# Recognition of a DUF4286 Family Protein by a Minibinder

The target was a DUF4286 family protein from Pseudomonadota, and the binder was a 91-residue miniprotein.

Target sequence: MKKEHCMPLPENLLIVEAVIDPSVEDQWNRWYDEVHLPEIVDCPGFRSGQRYVSESDEGRTYVSVYELDAPEALKGAEFASRRGWGPFGSQVKFKTRLYTRRSQILGE

Starting binder: QKKYSPVSPEEFVEAIREFVRRFDELLKLLEEKGLKGKEAEKLRRRLTRSRNFFQLLLTDGGSDDPAFRKIDPNYLRRMFDRIRQYAAALQ

The two are predicted to dock like this:
Amino acid sequence: MKKEHCMPLPENLLIVEAVIDPSVEDQWNRWYDEVHLPEIVDCPGFRSGQRYVSESDEGRTYVSVYELDAPEALKGAEFASRRGWGPFGSQVKFKTRLYTRRSQILGE
Amino acid sequence: QKKYSPVSPEEFVEAIREFVRRFDELLKLLEEKGLKGKEAEKLRRRLTRSRNFFQLLLTDGGSDDPAFRKIDPNYLRRMFDRIRQYAAALQ
Repeated sequence: MKKEHCMPLPENLLIVEAVIDPSVEDQWNRWYDEVHLPEIVDCPGFRSGQRYVSESDEGRTYVSVYELDAPEALKGAEFASRRGWGPFGSQVKFKTRLYTRRSQILGE
Repeated sequence: QKKYSPVSPEEFVEAIREFVRRFDELLKLLEEKGLKGKEAEKLRRRLTRSRNFFQLLLTDGGSDDPAFRKIDPNYLRRMFDRIRQYAAALQ
């Protein structure tokens, strides 16, 4: 039997979609993976964070998915201090949204 | 109200060098205090990763990249504030 995460996703997710200028993509990914993602996940109320990439004929897009304890996590001082794009702000086109679970089917 | 003008290449490089110096000082302080446990290791890892990233910017010529000359004016302030917070937490 394969062991999967037994815990369902929480009610609230913070999801960040981003497209990065190719000229700084490697540096941005290194910063994001090694500095930014850990710092955000360390904020009170953040449970986890994962990054995904999608490649298509239209280009490459990245998605960060953060599991939250509650929407109030987004109001903390640590998150306010750490959010943003560091030195890459002018090279990122992005969209950030708070999602609330609409429906859920739990397995065994 | 103070507003950063576009930073000169020299000001950018000096700010990044200062970040590296401050992170190295914090890492030394953390080691000298002998703090152990998961919270101390998490902090050490965070400081090390940030330090190494900023050092990479200095060594890969990233400070000369025109893209970095348009840095968010508040980013430098926020990073110095964060460094100050780390220093206070180690007192």

The target site comprised two helical stretches, Gln27 to Asp42 and Ala77 to Arg82, together with loop residues Ser23, Val24 and Arg83 to Gln91. Every structure described here, like every gain, loss or neutral effect, was computed rather than measured. Each step was compared with the parent sequence, meaning the best design up to that point.

## 1. Serine 50 to glycine

Serine 50 to glycine, in binder helix 2, was assessed, and the verdict was a predicted loss. Neither the starting design nor the mutant could be placed reliably on the target, so no contact explained the difference. Serine was retained.

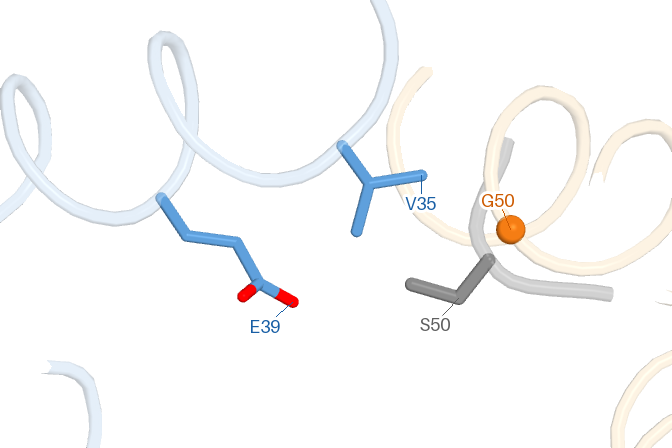
Serine 50 to glycine near target Val35 and Glu39, with the old side chain gray, the new one orange and target residues blue. These views use one predicted model apiece and draw its polar contacts as dashes; the description keeps to bonds found in a majority of the models.

## 2. Tyrosine 75 to glutamate

Incorporating tyrosine 75 to glutamate, in helix 3, raised predicted affinity. A well-defined pose emerged, with Glu75 lying against target Gly84, Trp85 and Gly86 and hydrogen bonding to the backbone of the latter two. A carboxylate readily accepts bonds from backbone amides, which probably suited this glycine-rich loop. The mutant became the parent sequence.

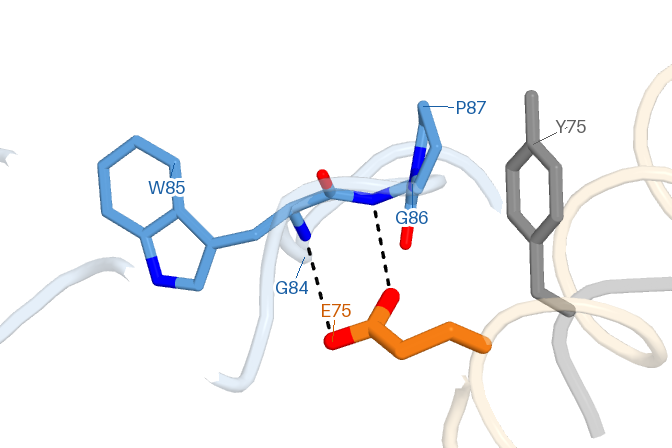
Tyrosine 75 to glutamate, beside target Gly84, Trp85, Gly86 and Pro87.

## 3. Arginine 78 to threonine

Changing arginine 78 to threonine, in helix 3, appeared to hurt modelled binding. The arginine had only grazed target Ala80, Ser81, Arg83 and Gly84, yet the pose became uncertain without it. Threonine's shorter reach or lower helix propensity may have been responsible, and arginine stayed.

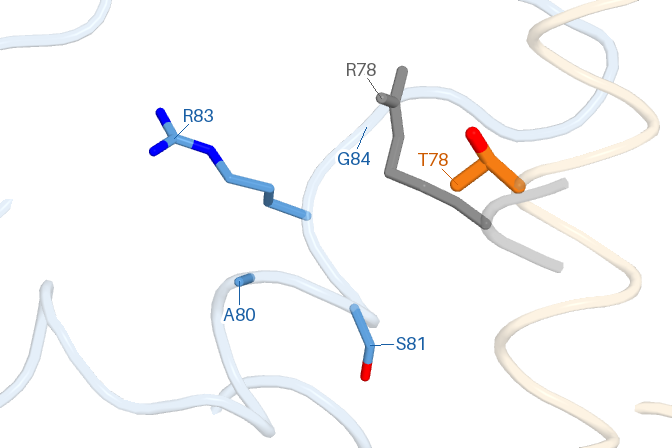
Arginine 78 to threonine, with target Ala80, Ser81, Arg83 and Gly84.

## 4. Serine 50 to tyrosine

In the model, serine 50 to tyrosine moved binding sharply downward. In the parent sequence, Ser50 now hydrogen bonded to target Glu39, whereas the discarded mutant had no dependable pose. Together with the glycine result, this suggested a preference for a small polar side chain.

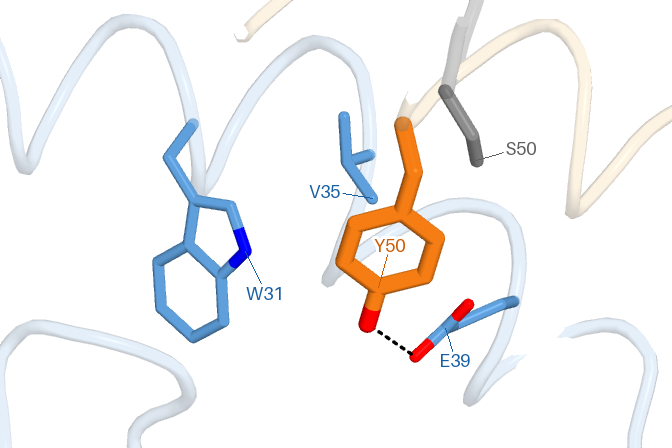
Serine 50 to tyrosine, near target Trp31, Val35 and Glu39.

## 5. Phenylalanine 68 to tyrosine

Next came phenylalanine 68 to tyrosine, in a binder loop, which left predicted binding about the same. Packing against target Pro87 gave way to contact with target Phe88 and a hydrogen bond to target Gln27, while binder Phe54 took up Pro87. The exchanges apparently balanced, and the mutation was not kept.

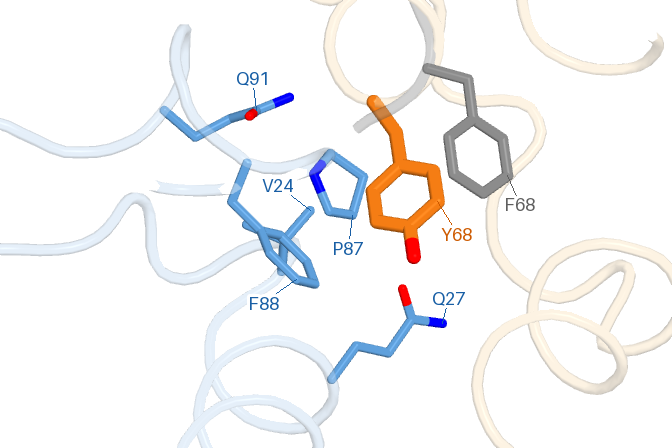
Phenylalanine 68 to tyrosine, with target Gln27, Pro87 and Phe88.

## 6. Arginine 46 to tyrosine

For arginine 46 to tyrosine, in helix 2, the computed verdict was a large loss. Arg46 had rested on target Pro38 and formed a salt bridge with target Asp42, but the mutant lacked a reliable pose. A neutral ring presumably could not replace a flexible cation beside this acidic helix. Arginine remained.

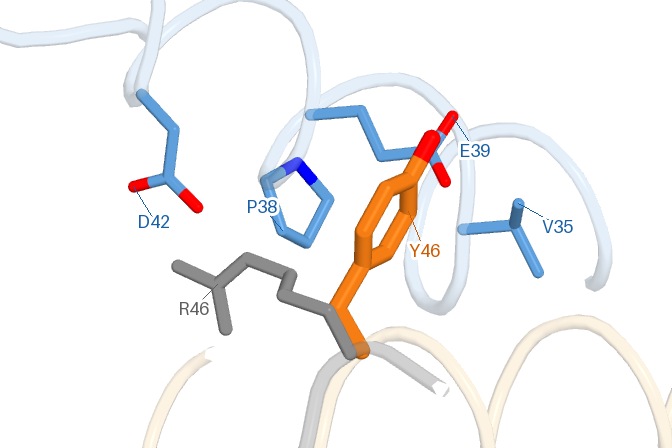
Arginine 46 to tyrosine, overlaid on the earlier pose, with target Pro38, Glu39 and Asp42.

## 7. Phenylalanine 68 to isoleucine and glutamate 75 to valine

Introducing phenylalanine 68 to isoleucine together with glutamate 75 to valine greatly reduced predicted affinity. Phe68 had touched target Pro87 and Glu75 had bonded to the adjoining target backbone; afterwards the binder could not be placed with confidence. Valine's inability to form side-chain hydrogen bonds was a plausible cause, but neither mutation was tested alone. Both were dropped.

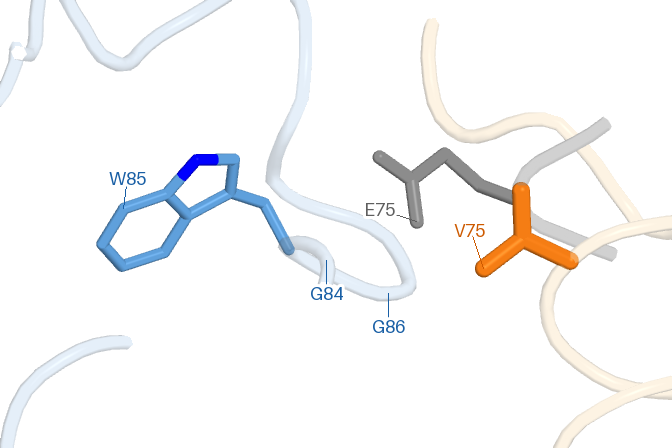
Glutamate 75 to valine, overlaid on the earlier pose, with target Gly84, Trp85 and Gly86.

## 8. Glutamine 85 to arginine

The change of glutamine 85 to arginine, in helix 3, seemed to do little to modelled binding. Glutamine had touched target Glu78 and hydrogen bonded to target Ser81, Arg82 and the Ala77 backbone. Arginine simply lay against Ala77 and Ser81. Elsewhere, binder Phe54 gained packing with target Pro87, and binder Glu75 lost packing with target Trp85. The glutamine's bonds thus appeared replaceable, although the parent sequence stood.

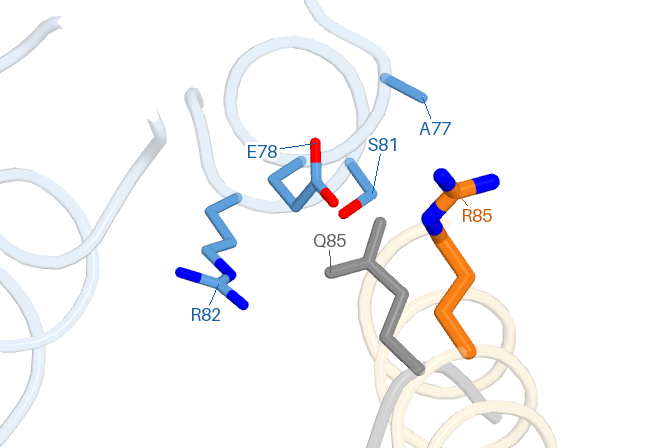
Glutamine 85 to arginine, beside target Ala77, Glu78, Ser81 and Arg82.

## 9. Phenylalanine 12 to aspartate

According to the model, phenylalanine 12 to aspartate, in helix 1, shifted binding upward. The ring had leaned on target Pro87, whereas aspartate made no persistent target contact. Binder Phe54, Pro66 and Arg78 gained packing with target Pro87, Val24 and Arg83, respectively. Meanwhile binder Phe68 left Pro87, and hydrogen bonds were lost from binder Ser50 to target Glu39 and from the binder's Lys70 backbone to target Ser90. The benefit was probably indirect, with removal of the ring letting the interface resettle. Asp12 was carried forward.

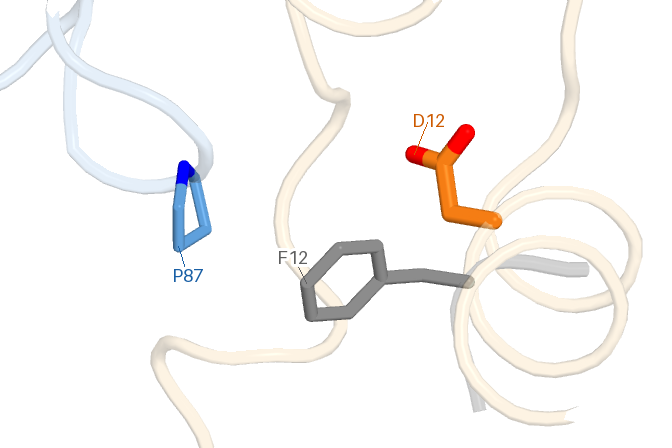
Phenylalanine 12 to aspartate, with target Pro87.

## 10. Arginine 78 to tyrosine

Arginine 78 to tyrosine was considered next, and it severely weakened predicted binding. By now Arg78 lay against target Arg83 and hydrogen bonded to its backbone. Tyrosine, like threonine, left the pose unresolved and was rejected, suggesting that the position needed a long, flexible hydrogen bond donor.

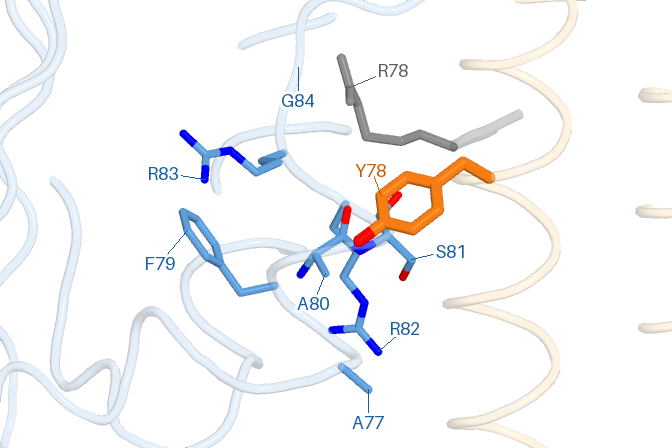
Arginine 78 to tyrosine, overlaid on the earlier pose, with target Ala77 and Phe79 through Gly84.

## 11. Aspartate 81 to glutamine

Evaluation of aspartate 81 to glutamine, in helix 3, returned a large predicted loss. Aspartate had merely rested against target Ser81, yet the mutant had no credible pose. That modest contact did not explain the size of the effect. Aspartate was kept.

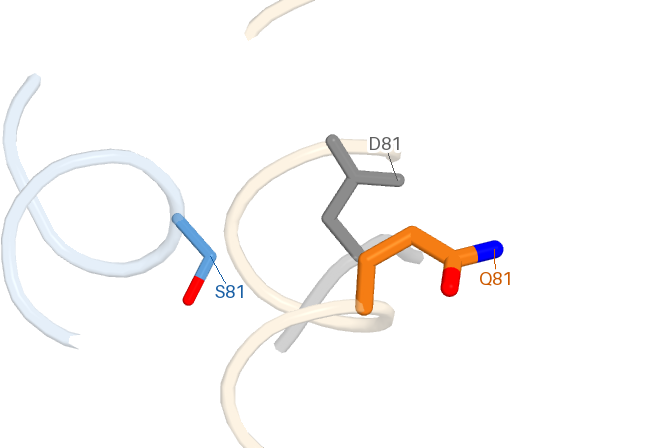
Aspartate 81 to glutamine, overlaid on the earlier pose, with target Ser81.

## 12. Arginine 82 to leucine

Incorporating arginine 82 to leucine, in helix 3, lowered expected affinity steeply. The binder's arginine had packed against the target's Glu39 and Arg82, forming a salt bridge with the glutamate. Leucine gave no reliable pose, probably because it could not supply that charge pairing, and was set aside.

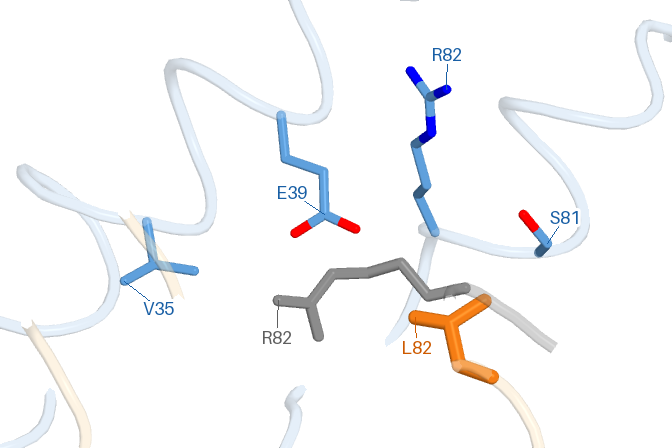
Binder arginine 82 to leucine, near target Val35, Glu39, Ser81 and Arg82.

## 13. Arginine 69 to phenylalanine

The loop mutation arginine 69 to phenylalanine seemed neutral in the model. Arginine had touched target Gln91, while phenylalanine found no lasting partner, and binder Phe68 replaced binder Pro66 against target Val24. The arginine's contact apparently contributed little. The parent sequence was unchanged.

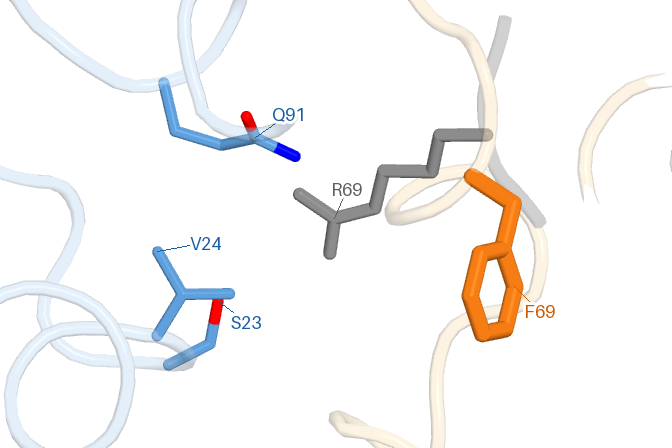
Arginine 69 to phenylalanine, with target Ser23, Val24 and Gln91.

## 14. Phenylalanine 54 to tyrosine and aspartate 60 to glutamate

With phenylalanine 54 to tyrosine and aspartate 60 to glutamate, both in helix 2, computed binding moved upward. Tyr54 preserved the packing against target Pro87 and added a hydrogen bond to target Trp31. Glu60 formed a salt bridge with target Arg30, where the shorter aspartate had made no stable contact. The added hydroxyl, the longer reach or both could have been responsible. Both mutations entered the parent sequence.

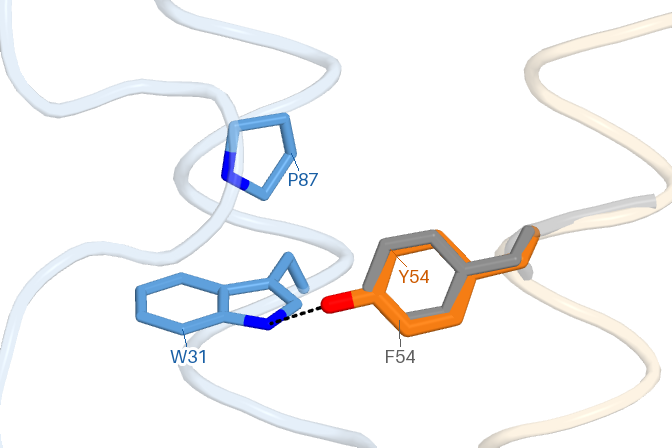
Phenylalanine 54 to tyrosine, beside target Trp31 and Pro87.

## 15. Aspartate 65 to asparagine

The next case, aspartate 65 to asparagine in the binder loop, helped predicted binding. Both side chains hydrogen bonded to target Gln27, but with asparagine, binder Leu57 also met Gln27 and binder Pro66 reached target Ser23. The neutral amide may have let this region sit closer to the target. Asn65 was adopted.

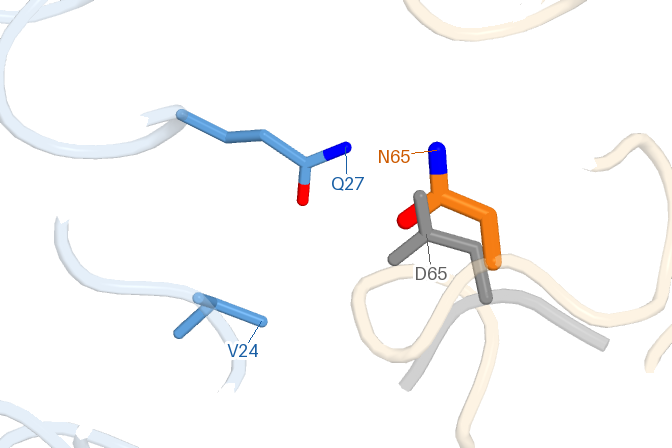
Aspartate 65 to asparagine, near target Val24 and Gln27.

## 16. Alanine 67 to valine

Alanine 67 to valine, in the same loop, received a neutral computed verdict. Valine kept alanine's contact with target Phe88 and extended to target Val24 and Pro87, but binder Leu57 lost touch with target Gln27. The extra nonpolar packing may have been offset by that loss, and alanine stayed.

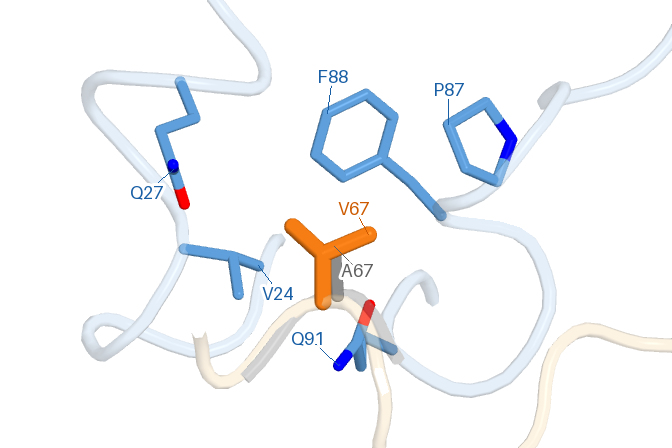
Alanine 67 to valine, with target Val24, Gln27, Pro87 and Phe88.

## 17. Proline 6 to asparagine

Introducing proline 6 to asparagine did not appreciably alter predicted affinity. Neither residue made sustained target contact from this loop near the binder's amino terminus, which probably explained the indifference. Proline was retained.

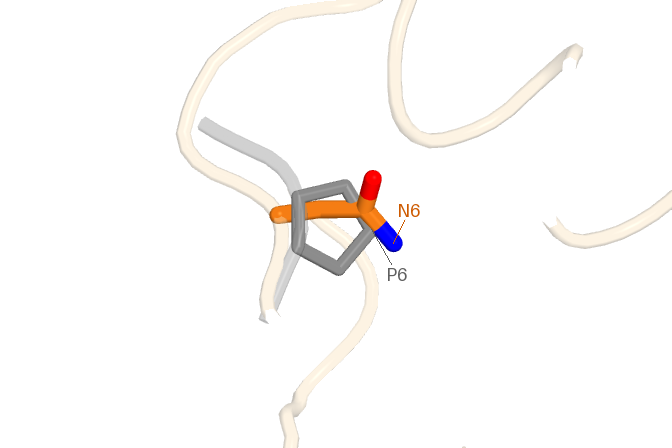
Proline 6 to asparagine, with no target residue close enough to be drawn.

## The resulting design and the target's preferences

The best design arose in step 15 and was predicted to bind far better than the start. It carried tyrosine 75 to glutamate, phenylalanine 12 to aspartate, phenylalanine 54 to tyrosine, aspartate 60 to glutamate and aspartate 65 to asparagine.

Final binder: QKKYSPVSPEEDVEAIREFVRRFDELLKLLEEKGLKGKEAEKLRRRLTRSRNFYQLLLTEGGSDNPAFRKIDPNELRRMFDRIRQYAAALQ

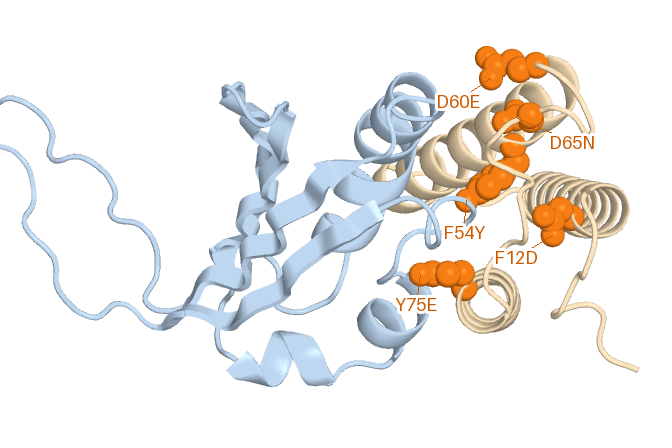
The final complex, with the target pale blue, the binder pale orange and side chains that differ from the start as orange spheres.

The predictions favored a binder that engaged the backbone of the target's glycine-rich loop, through a glutamate at position 75 and an arginine at 78. Along the target's acidic helix, they favored binder arginines at 46 and 82, paired with target Asp42 and Glu39, and a small hydroxyl side chain at 50.

Binder Phe53, although never varied, supplied aromatic packing against target Trp31, Val35 and Phe88. The preferred design also combined Tyr54 and Glu60, tested only together, to reach target Trp31 and Arg30, and offered a neutral amide at 65 to target Gln27. Aspartate was favored over phenylalanine at binder position 12 and over glutamine at 81, for less evident reasons.

Binder positions 6, 67, 68, 69 and 85 tolerated the single mutations tried, without predicted benefit. The changes to avoid, by these predictions, were glycine or a bulky ring at 50, uncharged replacements for the arginines at 46, 78 and 82, and loss of the carboxylate at 75.